# Substitutions in a minibinder against aspartyl-tRNA amidotransferase subunit B

The target is aspartyl-tRNA amidotransferase subunit B from Actinomycetota, possibly a single domain of it.

Target sequence: MSIAERIQQDIKRAMKERDRARLGALRMINAALENARIEAGKPLSEEEEMAVLRRQLKQREESARAFREGGRPERAEAEEAEAEVVRGYLPEPLSGEEMDRLVEQAIRETGATGMKDMGAVMGRAMQLAGGRAEGRELAARVRRRLQ

Starting binder sequence: MSLQDEFSEKIKEIMALSDEDVRVEKIAKLMRSVPKEDRKKFAETLVSYFYMRLDETGEPDESFMRKLLKKMRKLGIGEQLVSYLRIHFEAIIN

Structure prediction before any mutation:
Amino acid sequence: MSIAERIQQDIKRAMKERDRARLGALRMINAALENARIEAGKPLSEEEEMAVLRRQLKQREESARAFREGGRPERAEAEEAEAEVVRGYLPEPLSGEEMDRLVEQAIRETGATGMKDMGAVMGRAMQLAGGRAEGRELAARVRRRLQ
Amino acid sequence: MSLQDEFSEKIKEIMALSDEDVRVEKIAKLMRSVPKEDRKKFAETLVSYFYMRLDETGEPDESFMRKLLKKMRKLGIGEQLVSYLRIHFEAIIN
């Protein structure tokens, strides 16, 4: 069962339970997945679904930080609650140490020696990460090792 | 000169052109002209180019990337390669 299908089932459940806050968050995530599917023109792979959700999570976390810094804690709390809903559909993120090991493995497996190999290393590293790490974080770690 | 080096030089030459729509068209047509078995290497080289540009300039070329993905979908470039590019372009942009 894909993440999108799980979310659609959970929307039906949230409607029956009259869980308005959860329903609102789920509908927003579903809209993001549908927009990504439309842009892709084809069904999303699980990796692509996770990437969409991870972007949604980052956006909520950044908004929450901005609202707290701007003296709006009630709006920050709303963003954090939505972030928690998104997080429920993602596997637990990799630690820094786990990311380092995967990056080192990807470099070994591809035989990479420099930045010209970045695309090949990133392809393998994202595959090994299985949606548990952001591409930008993996890229920073790969870059430090290839330079 | 390796295939990767050859692709890198062609990409750099096209990306030096001033008109964004011309750059999009030429990159997409170049990838289409590459033998199917070599297109993965071309896509990887293109991703490497944009990671290096991001490191050098601090700014993603979001407009170009979005237009290129749209053009490649129109040209019927394989789904796996388009998905690969989309994932990495999104990581570079965001």

All structures and effects described here come from computational predictions of the binding interface, not from measurements.

1. What does K71Q, in binder helix 4, do to the starting baseline? Predicted affinity is about the same. Neither side chain makes steady contact with the target, which may be why the charge matters little. Binder R66 loses its salt bridge to target E39 at no evident cost. The baseline stays.

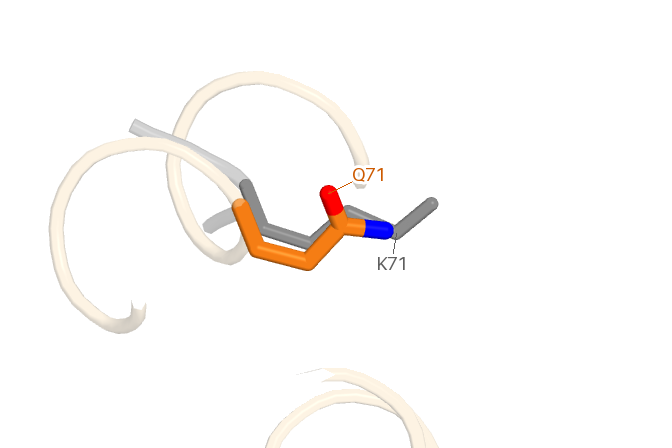
K71Q, with no target residue near enough to draw; close-ups show old side chains in gray, new ones in orange and target residues in blue. Only one of the repeated predictions is pictured each time, with dashes for its possible hydrogen bonds; only those that persist from model to model count as bonds in the text.

2. How does E79D, in helix 5, fare? The candidate is a better predicted binder and becomes the baseline. Both acids pack against K42 in a target loop. The shorter aspartate may hold its negative charge more favorably beside that lysine, though the contacts show no difference.

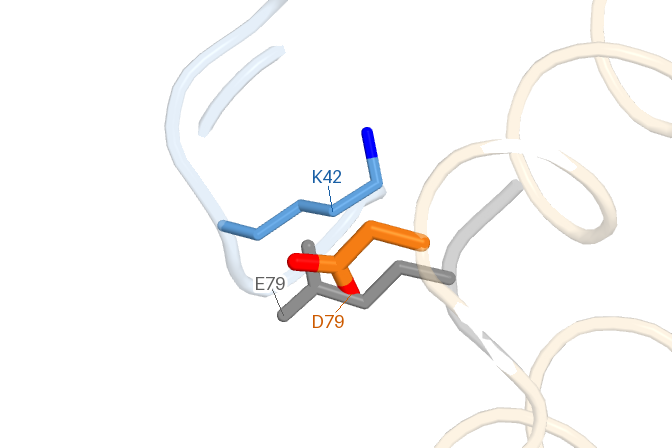
E79D beside target K42.

3. What follows from Y51E and L54I in helix 3, with E90T in helix 5? Predicted affinity is far lower, and the candidate is dropped. In the baseline, Y51 rests on target M118 and A139, while L54 and E90 only graze target R143 and R55. The candidate has no reliable modelled placement. A charge on that nonpolar patch is a plausible cause, but the substitutions cannot be judged separately.

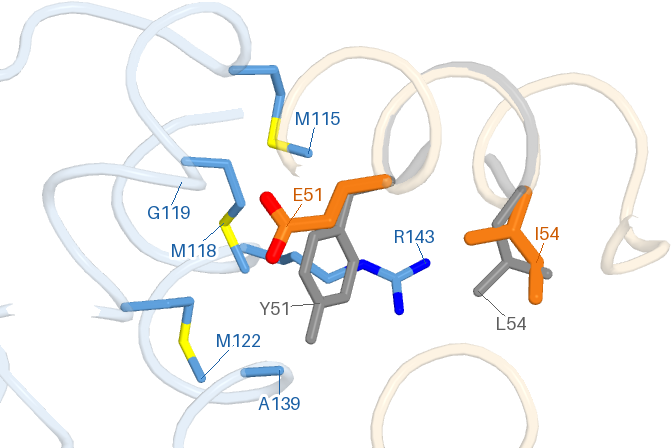
Y51E and L54I laid onto the earlier design's pose, near target M118, A139 and R143.

4. What about M52R and D55E in helix 3, with R66L in helix 4? This candidate is predicted to bind far worse, so the baseline stands. Binder M52 lies against target M115 and K116, D55 pairs with target R143 and hydrogen-bonds to Q147, and R66 pairs with target E39. After the substitutions, no binding arrangement is predicted with confidence. An arginine near K116 could be repelled, and a longer acid could misalign with R143, but neither is tested alone.

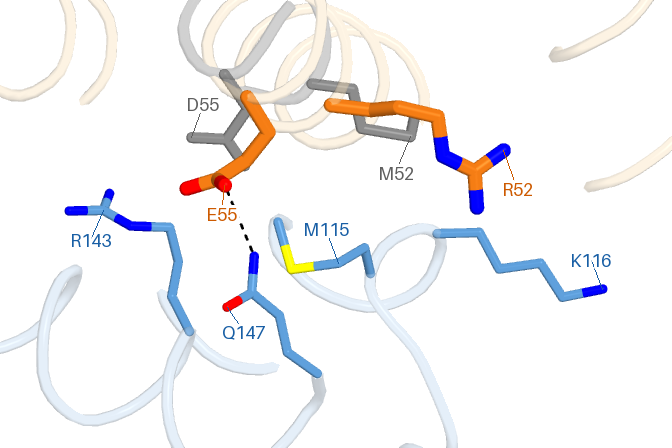
D55E and M52R near target M115, K116, R143 and Q147.

5. How do S48E in helix 3, R66E in helix 4 and N94S at the binder's C-terminus compare? Together they give a far poorer predicted binder, which is discarded. The baseline's S48 hydrogen-bonds to the target backbone at K116, M118 and G119, R66 pairs with target E39, and the N94 backbone bonds to target R136. The candidate's placement is uncertain. Glutamate may not fit the serine's tight site, and E66 could repel E39, though the responsible substitution is unknown.

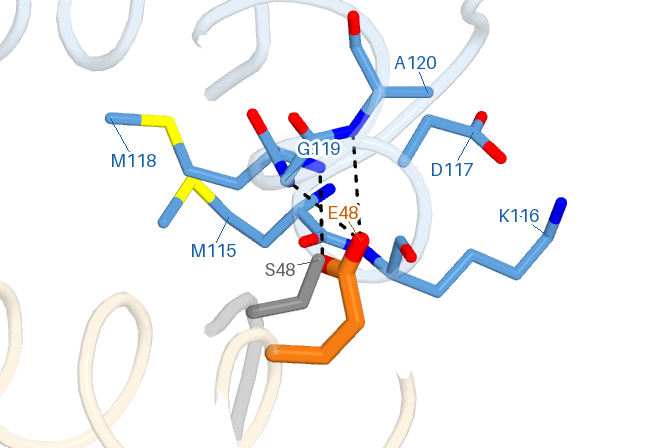
S48E beside the target stretch from M115 to A120.

6. What is the effect of S83Q in helix 5? Predicted affinity is lower, and serine stays. S83 hydrogen-bonds to target K42 and E48, whereas glutamine finds no steady partner, perhaps because its polar end reaches too far. Binder R66 also loses target E39, and binder R73 loses target A40, so the effect may extend beyond this site.

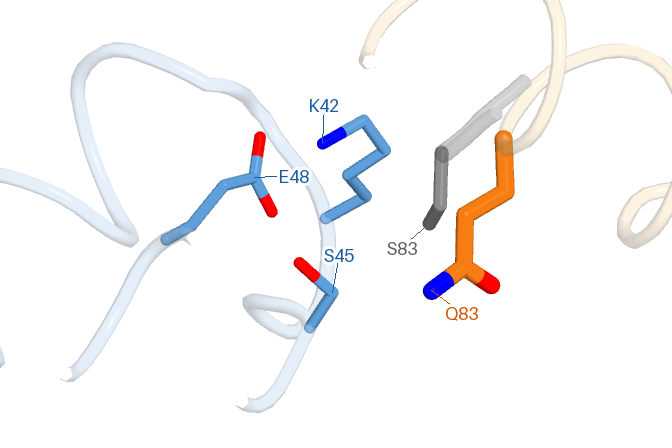
S83Q near target K42, S45 and E48.

7. How does E44Y, in helix 3, turn out? The candidate is predicted to bind far worse and is set aside. Tyrosine packs on target G119 and A120 just as glutamate does, and binder N94 gains a hydrogen bond to target R55. These contacts do not explain the drop; the ring's bulk or the lost charge might.

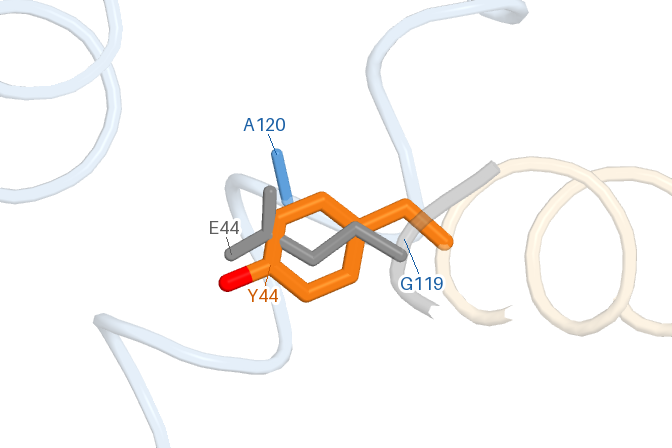
E44Y against target G119 and A120.

8. What happens with Y51H in helix 3? Predicted affinity hardly moves, leaving the baseline as it is. Histidine keeps tyrosine's packing on target M118, gives up A139 and hydrogen-bonds to R143. Binder I87 also gains contact with target M126. The gains may offset the loss.

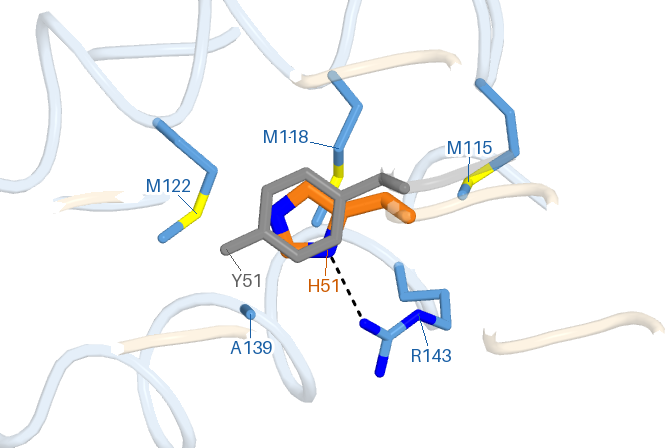
Y51H among target M118, M122, A139 and R143.

9. What comes of Q4N in helix 1, with R86K and I87V in helix 5? The result is a poorer predicted binder, and it is not kept. Binder Q4 hydrogen-bonds to target D117 and the K116 backbone, while R86 packs on target A40 and pairs with E48, despite the like charge of nearby K42. Neither N4 nor K86 holds a steady contact. Where I87 packs on target E47 and E48, valine only brushes E47 and M126. The salt bridge from binder R66 also disappears. Each replacement is smaller, which suggests lost reach, although no single one can be blamed.

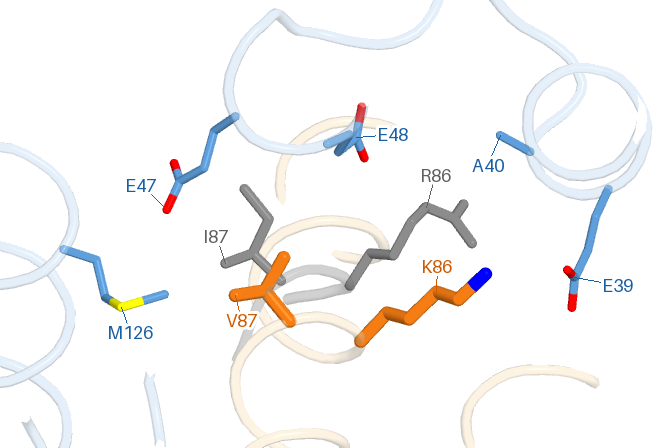
R86K and I87V near target A40, E47, E48 and M126.

10. How do I87L, H88L and E90M, all in helix 5, perform? Predicted affinity is higher, and the set joins E79D in the baseline. L87 retains the packing on target E47 and E48. L88 keeps histidine's contact with target M122 but not M126. M90 rests on target A51, where glutamate only skimmed R55.

Nearby, binder Y84 trades its hydrogen bond to the target G119 backbone for packing on G123, and binder A91 reaches target M126. Binder S83 loses its bond to target E48, and R73 leaves target A40. A more hydrophobic helix face probably suits this methionine-rich surface, but the credit belongs to the set.

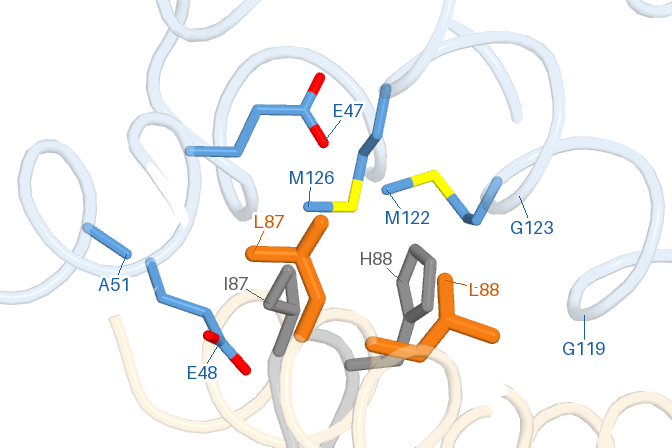
I87L and H88L near target E47, E48, M122 and M126.

11. What does M52G do in helix 3? The candidate is predicted to bind about as well as the baseline, which is retained. Removing the side chain ends its packing on target M115, while binder R73 regains target A40 and S83 regains target E48. The methionine contact seems dispensable, or its loss is compensated.

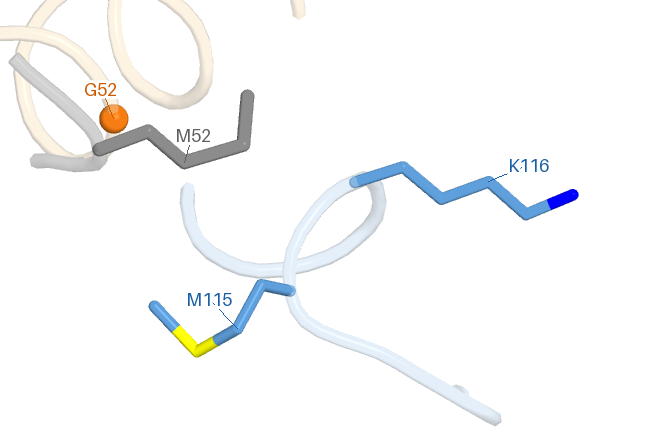
M52G near target M115 and K116.

12. Where does D5T, in helix 1, leave the design? Predicted affinity is essentially unchanged, and the baseline holds. D5 forms a salt bridge with target K116 in the starting design but hardly reaches it in this baseline. Threonine makes no steady contact, so there is probably little to lose.

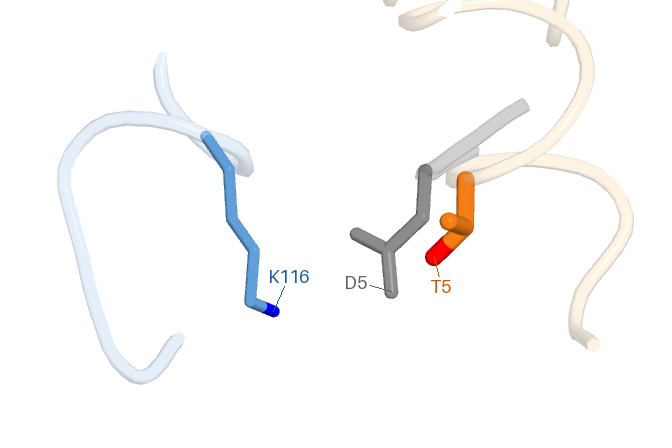
D5T near target K116.

13. What about I93D, at the end of helix 5? It gives a comparable predicted binder and is not carried forward. Isoleucine has no steady target partner, whereas aspartate lies against target R136, and binder S83 recovers its bond to target E48. The new opposite charges form no salt bridge, which may explain the lack of benefit.

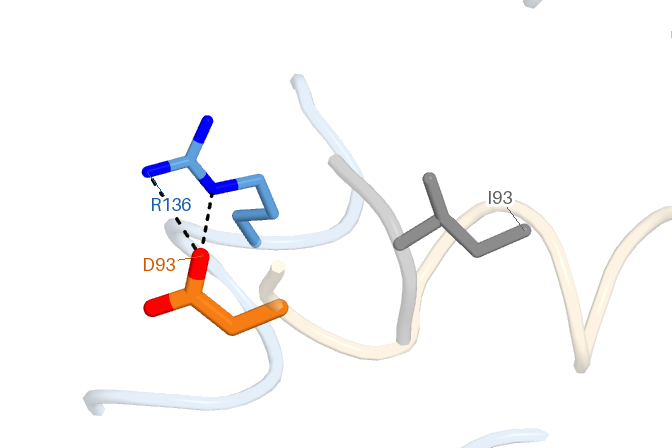
I93D near target R136, with the old binder laid onto the new pose.

14. How does Y51L, in helix 3, compare? Predicted affinity stays level, and tyrosine remains. In this baseline, Y51 packs on target M118, M122 and A139. Leucine keeps M118, and its backbone hydrogen-bonds to target R143. Binder R66 moves near the like-charged target R55. As with histidine, an uncharged side chain covering M118 appears sufficient.

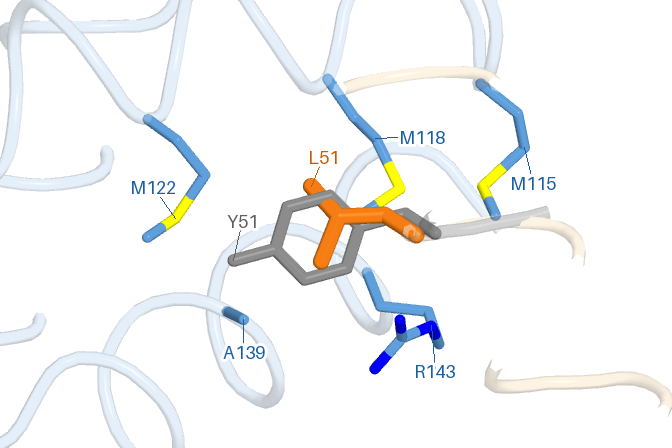
Y51L among target M118, M122, A139 and R143.

15. What results from Y84M in helix 5? The candidate is predicted to bind much as the baseline does and is not adopted. Methionine loses tyrosine's packing on target G123, but binder L88 takes up that contact, possibly compensating. Binder S83 loses its bond to target K42, while like-charge proximity shifts from binder R86 and target K42 to binder R66 and target R55.

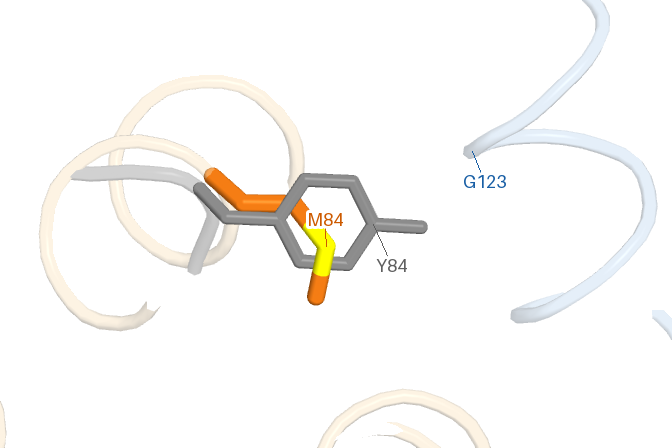
Y84M near target G123.

The best design overall is candidate 10, carrying E79D, I87L, H88L and E90M. Its interface is modelled with confidence, and its predicted affinity is far higher than the starting binder's.

Final binder sequence: MSLQDEFSEKIKEIMALSDEDVRVEKIAKLMRSVPKEDRKKFAETLVSYFYMRLDETGEPDESFMRKLLKKMRKLGIGDQLVSYLRLLFMAIIN

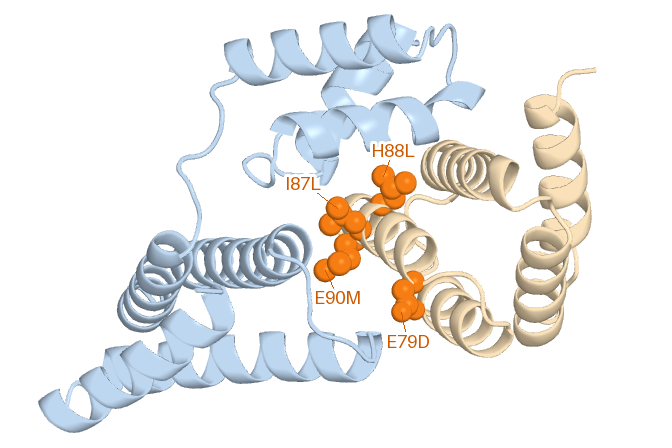
The whole final complex, with the target pale blue, the binder pale orange and side chains that differ from the start as orange spheres.

The predictions favor an interface carried mainly by binder helices 3 and 5. On helix 5, they favor hydrophobic L87, L88 and M90 as a group, facing target E47, E48, M122 and A51, with short polar side chains at 79 and 83 near target K42. On helix 3, they favor glutamate over tyrosine at 44 and accept tyrosine, histidine or leucine at 51 against target M118.

The modelled interface also uses small, polar S48 against the target backbone, acidic D55 against target R143, and the reach of Q4 and R86 toward target D117 and E48, though none of these is tested alone. Binder positions 5, 52, 71, 84 and 93 each tolerate the single substitution tried there.

The predictions argue against E44Y, S83Q and shrinking positions 4, 86 and 87 together. They also suggest caution with new charges at 48, 51 and 52, each of which appears only in a combination predicted to bind far worse.